The surface this binder covers is a mostly helical patch on the C-terminal half of an excisionase-family DNA binding domain-containing protein from Alphaproteobacteria. It has a hydrophobic middle, with polar and acidic side chains around the rim. Every structure and outcome here comes from prediction rather than experiment.

Target sequence: MNVFHTVEQVAERLGLHPKTVLRFIREGRLRATRVGKSYRIIASDLDAFAGVDTSAAKHSVRVTSILEVGDLDLDRAQTIATFLSTAIMSTQARPNPIQLTTAFDDAARLLKVVIIGTPADTAQLLQLTQIQLENLR

Starting binder: DETEYLFKSKEDILQFMRLLAKAIWDKPEIGAPRQEVKNLARLFNAVDKAYKKGEGRVIFKPQ

The 63-residue minibinder lays two helices on this patch. Helix 1 sits near target F83, T86 and Q124, while helix 2 runs from target E134 toward T79. Below, residues numbered 75 or higher always belong to the target, and lower numbers to the binder. Each candidate is built from and compared with the current lead, initially the starting design.

## Candidate 1: W25S + R34L

Binder W25, on helix 1, nestles among target I88, T91, I98, D121, Q124, L125 and L128, with a backbone hydrogen bond to Q124. R34, on helix 2, forms a salt bridge with E134. With both replaced, predicted binding is far weaker. No reliable pose emerges. Losing the large indole is a plausible cause, but its effect cannot be separated from losing the charge.

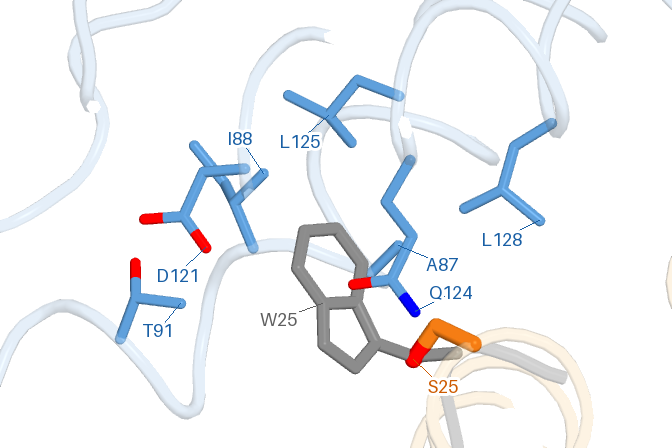
W25S near target I88, Q124 and L128, with the old side chain gray, the new one orange and target residues blue. The close-ups each come from a single predicted structure, whose polar contacts are dashed; some don't hold up in repeat predictions, and the text doesn't count them.

## Candidate 2: T3I + I24T

T3, on the binder's first strand, has no persistent target contact, while I24 on helix 1 rests against F83 and L128. The pair underperforms in silico. T24 keeps only F83, W25 loses L128 and K38 leaves I131, despite gains elsewhere such as a D48 hydrogen bond to T79. Thinner hydrophobic packing may be responsible, or T3I may affect the binder's fold.

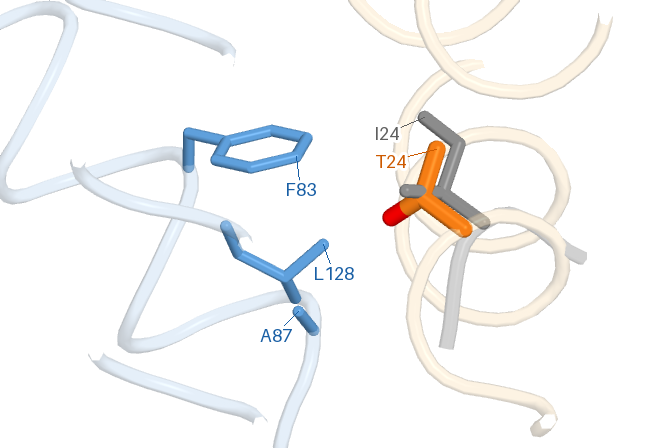
I24T beside target F83, A87 and L128, with the old binder laid onto the new pose.

## Candidate 3: W25L + N45V

W25 fills the space between I88 and L125, and N45 on helix 2 touches T79 while hydrogen bonding to Q132. The predicted effect is strongly negative, and the binder cannot be placed with confidence. Leucine is smaller than tryptophan and valine lacks a polar side chain, so either could contribute.

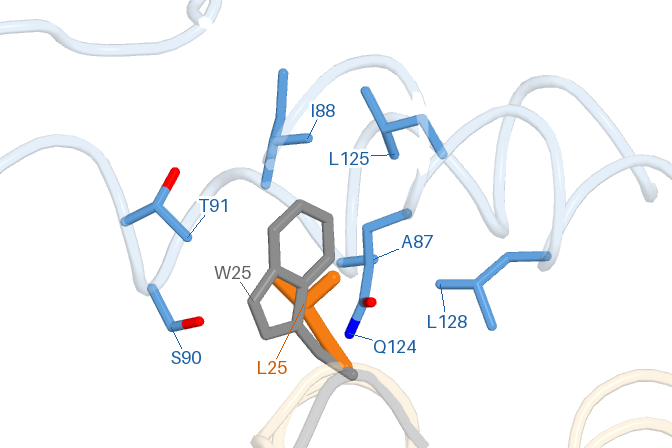
W25L overlaid on the earlier pose, near target I88, Q124 and L125.

## Candidate 4: F44M

The ring of F44, on helix 2, lies across target T82, F83 and T86. Methionine is predicted to be harmless, though the current lead stays. M44 retains just T86, which suggests that a flexible hydrophobic chain can stand in without reproducing every ring contact.

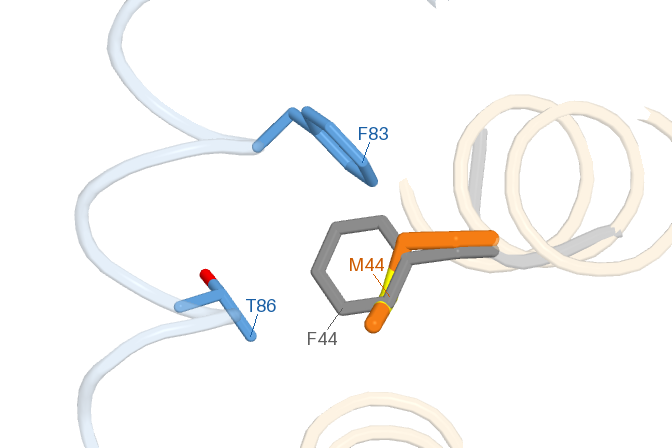
F44M in superposition, beside target F83 and T86.

## Candidate 5: N45Y

Here the only residue replaced is N45, the partner of target T79 and Q132. The modelled interaction gets much weaker. Y45 touches T79 and reaches L136, but the hydrogen bond to Q132 disappears. The site seems to suit a compact amide better than a bulky ring.

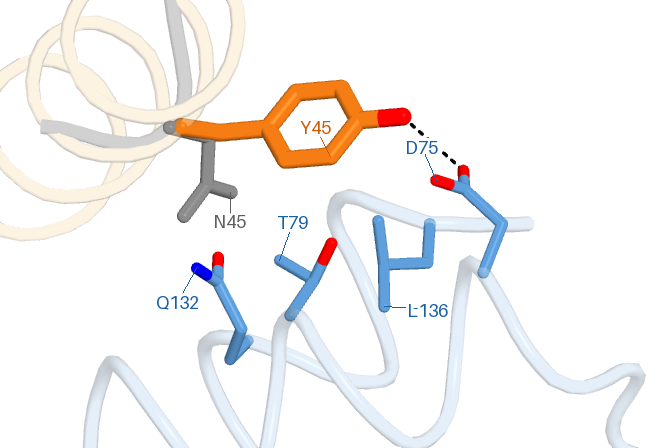
N45Y in superposition, among target T79, Q132 and L136.

## Candidate 6: K52H

K52, late in helix 2, only grazes target D75, Q78 and T79. Predicted binding is essentially unchanged, and the substitution is not kept. H52 makes no lasting contact, so there is probably little to lose here in this background.

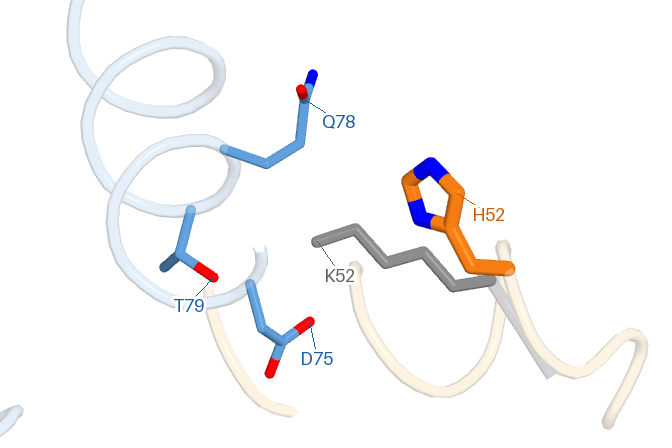
K52H near target D75, Q78 and T79.

## Candidate 7: R34Q + F44L

R34 supplies a salt bridge to E134, and F44 covers T82, F83 and T86. This candidate underperforms badly in silico. Q34 falls out of contact, while L44 holds F83 and T86 but not T82. Since methionine is tolerated at 44, the lost charge pair is a reasonable suspect, although branched leucine may also fit poorly.

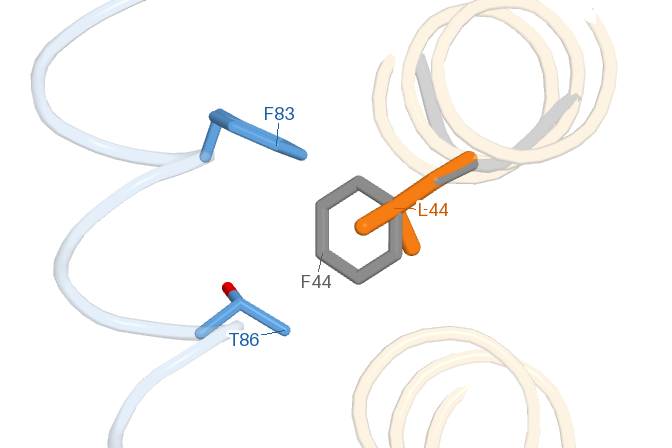
F44L in superposition, against target F83 and T86.

## Candidate 8: W25T + K52L

These substitutions replace the extensively packed W25 and the marginal K52, which skims the rim near D75. Together they are predicted to be harmful. T25 preserves the backbone hydrogen bond to Q124 but packs against only A87 and Q124, and L52 has no stable partner. Given the neutral K52H result, the shorter reach at 25 is the likelier cause.

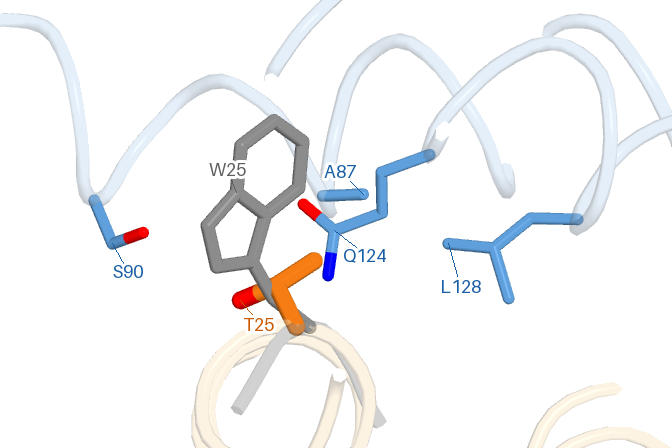
W25T in superposition, near target A87, Q124 and L128.

## Candidate 9: K38L

On helix 2, K38 leans on I131, pairs with E134 and makes a backbone hydrogen bond to N135. The predicted effect is neutral, leaving the current lead in place. L38 keeps I131 and the backbone bond, and now packs against E134. That packing apparently offsets the salt bridge, or the bridge contributes little.

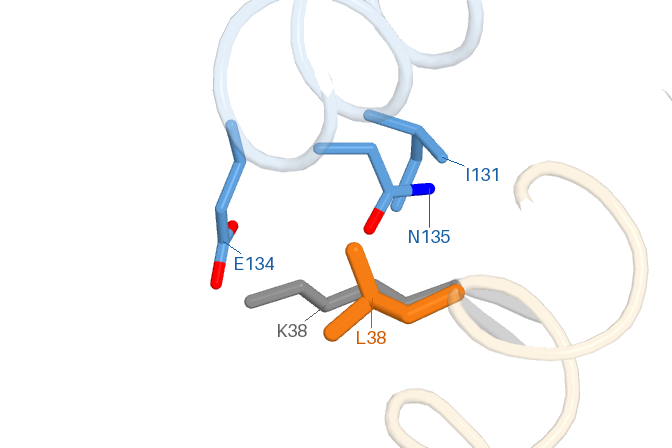
K38L beside target I131, E134 and N135.

## Candidate 10: W25K + F44T

Both aromatic contacts change at once: W25 around I88 and L125, and F44 over F83 and its neighbors. Predicted binding is much weaker, with no dependable pose to inspect. Removing a large hydrophobic group from each helix probably leaves too little to seat the binder.

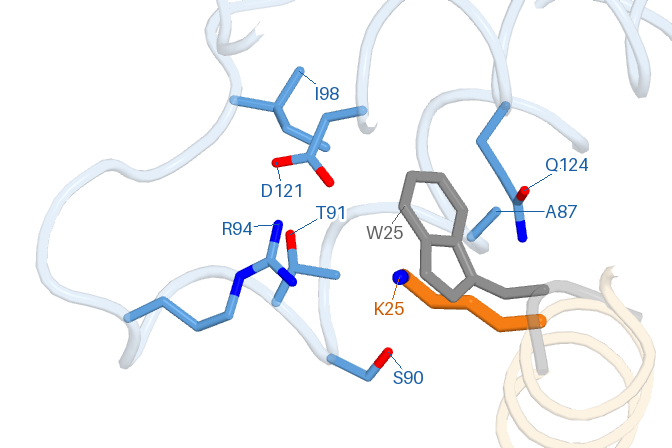
W25K overlaid on the earlier pose, near target T91, R94, D121 and Q124.

## Candidate 11: D48F

D48, one helical turn beyond F44, makes only glancing contact with target T79 and T82. Phenylalanine outperforms it in silico, and this candidate becomes the current lead. F48 settles against Q78, T79 and T82, and binder R42 gains a hydrogen bond to N135. The ring likely covers the nonpolar parts of these polar residues, such as the threonine methyl groups, which a short carboxylate does poorly.

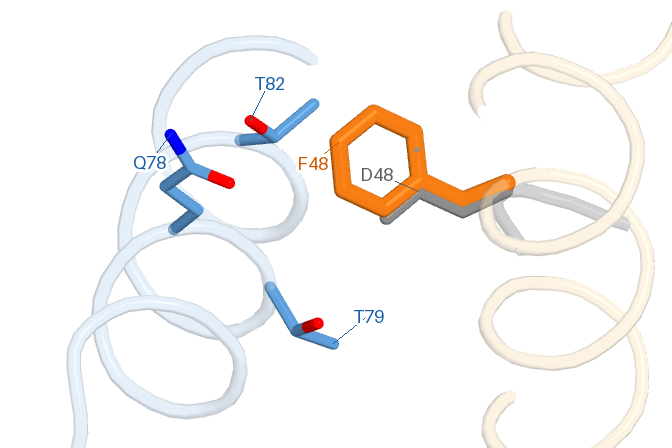
D48F against target Q78, T79 and T82.

## Candidate 12: F48S + K52H

In the current lead, F48 covers Q78, T79 and T82, and K52 forms a salt bridge with D75. Replacing both is predicted to be very harmful. S48 and H52 merely brush T82, and the binder shifts, bringing P33 onto I131 and E134 while R34 loses both. Removing the ring probably matters, but K52H now also removes a salt bridge, so its earlier neutrality may not carry over.

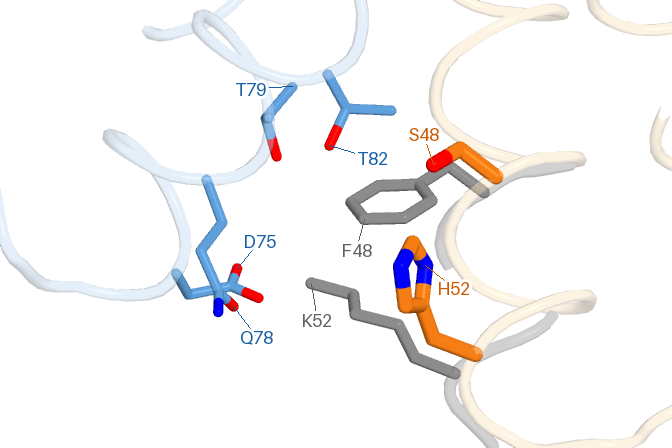
F48S + K52H near target D75, Q78, T79 and T82.

## Candidate 13: W25R

This time W25, with its broad contacts from I88 to L128, is replaced alone. The modelled interaction holds about steady, and the current lead keeps tryptophan. R25 lies against A87 and Q124, hydrogen bonds to S90 and Q124, and retains the backbone bond, though it approaches the like-charged R94. Arginine's length and polar bonds plausibly make up for lost hydrophobic packing.

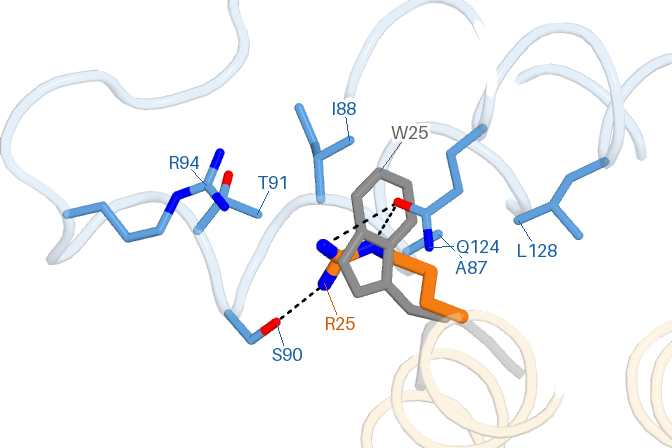
W25R among target A87, S90, R94 and Q124.

## Candidate 14: F44P

F44 contacts T82, F83 and T86 from within helix 2. Proline has a severely negative predicted effect, and no convincing pose is found. Because methionine is tolerated here, the likely problem is the backbone: proline cannot donate a helical hydrogen bond and tends to kink a helix.

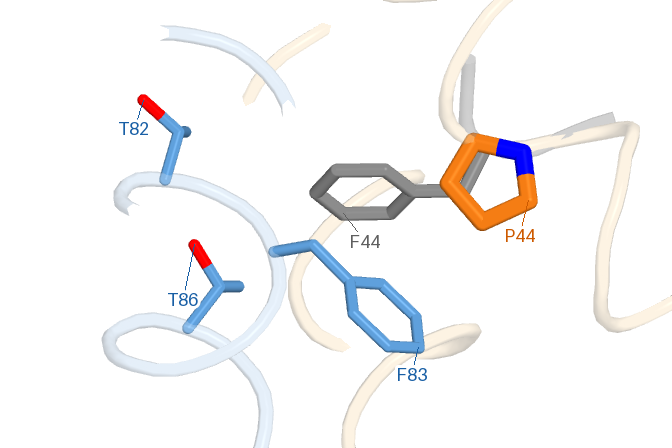
F44P overlaid on the earlier pose, near target T82, F83 and T86.

## Candidate 15: R34N + A41F

R34 now touches I131 as well as pairing with E134, and the small A41 on helix 2 faces F83. Predicted binding is weaker for this pair. N34 disengages, while F41 reaches F83, L128, I131 and Q132. The pose shifts, pulling V37 and K38 off I131 and breaking the K38 salt bridge. The ring may act as a wedge, though losing R34 could also explain the result.

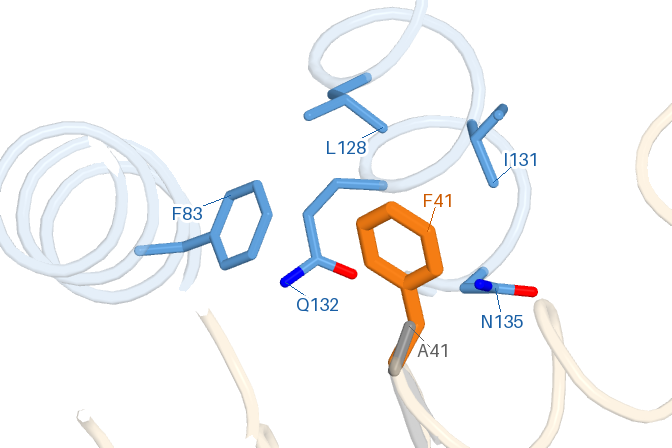
A41F in superposition, among target F83, L128, I131 and Q132.

## Candidate 16: I24T + I30E

I24 touches F83 and L128, whereas I30, also on helix 1, has no regular target partner. The combination is predicted to be helpful and becomes the current lead. T24 keeps F83 alone, and E30 stays out of contact. R18 gains T86, but W25 loses L128, R34 loses I131 and R42 loses its hydrogen bond to N135. These contacts do not explain the gain. I24T also appears in the unfavorable candidate 2, so its partner substitution or the background seems to matter.

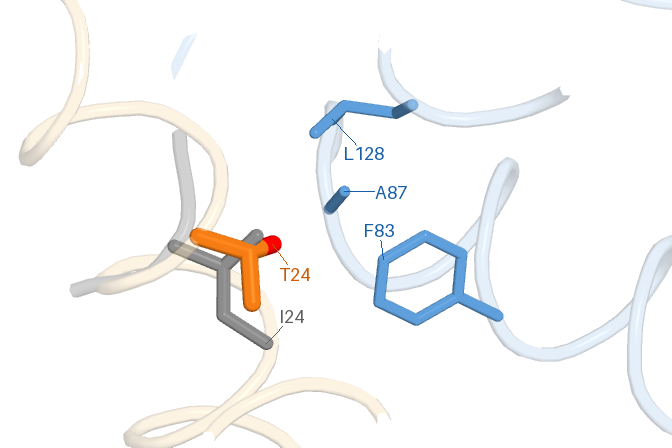
I24T beside target F83, A87 and L128.

## Candidate 17: M17I + N45T

M17 on helix 1 lightly touches T82 and T86, and N45 engages T79 and Q132. The modelled interaction gets far weaker. Yet T45 keeps both partners, including the hydrogen bond, and I17 still grazes T86. Elsewhere R18 loses M89 and F44 loses T86, while K38 and A41 gain contacts. So large a drop is not obvious from this, although both new residues are beta-branched and may destabilize their helices.

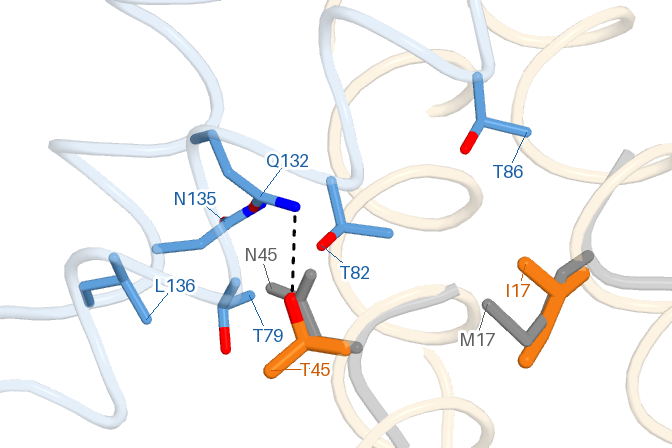
M17I + N45T near target T79, T82, T86 and Q132.

## Candidate 18: A21F

The methyl group of A21, on helix 1, sits against target T86 and A87. Phenylalanine underperforms by a wide margin in silico. F21 adds F83, but the binder moves: R18 loses T86, T24 loses F83, and W25 loses I88 while gaining a hydrogen bond to the A87 backbone. There is probably no room for a ring where the helices approach so closely.

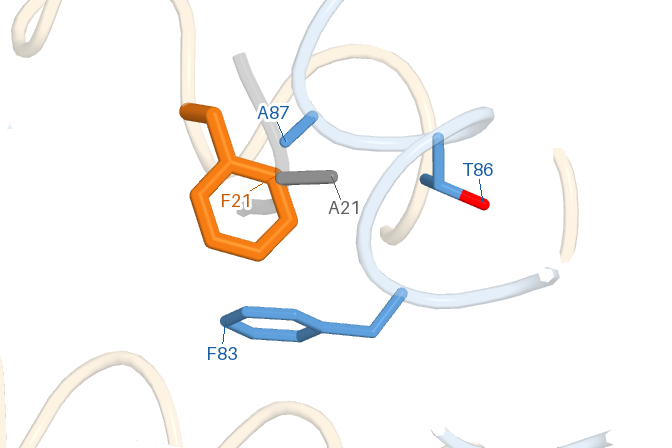
A21F in superposition, against target F83, T86 and A87.

## What this target wants from a binder

The best design is candidate 16, which carries I24T + I30E + D48F. Its predicted binding is far stronger than that of the start, and its interface is modelled with confidence.

Final binder: DETEYLFKSKEDILQFMRLLAKATWDKPEEGAPRQEVKNLARLFNAVFKAYKKGEGRVIFKPQ

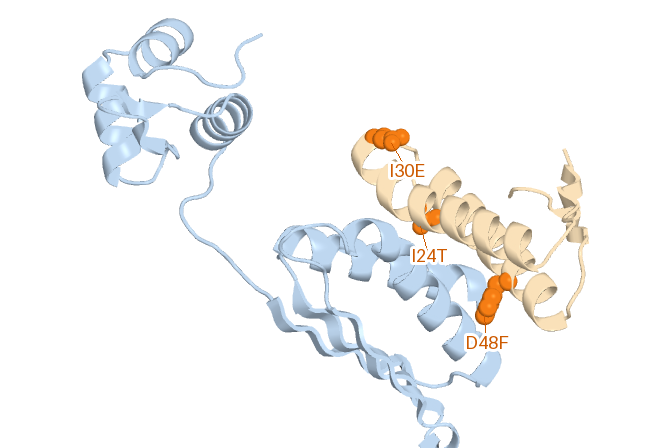
The final complex, with the target pale blue, the binder pale orange and side chains that differ from the start as orange spheres.

On helix 1, the predictions favor a small residue at 21 against target T86 and A87, and a long one at 25. Tryptophan serves there through broad packing, and arginine does about as well, apparently through hydrogen bonds. R18 and K22 cover M89 and S90. T24 and E30 are supported only as a pair.

On helix 2, they favor phenylalanine at 48 over Q78, T79 and T82, the only gain traced to a single substitution. Position 44 accepts phenylalanine or methionine, and 45 does best with asparagine facing Q132. Alanine at 41 and the salt bridges from R34 to E134 and K52 to D75 look worth keeping, though that evidence comes from paired substitutions. Position 38 tolerates leucine.

The predictions disfavor bulky rings at 21 or 45, proline at 44, and combinations that shrink position 25 while changing another contact. Extra contacts at one position are a poor guide when they come at the expense of a hydrogen bond or the seating of the helices.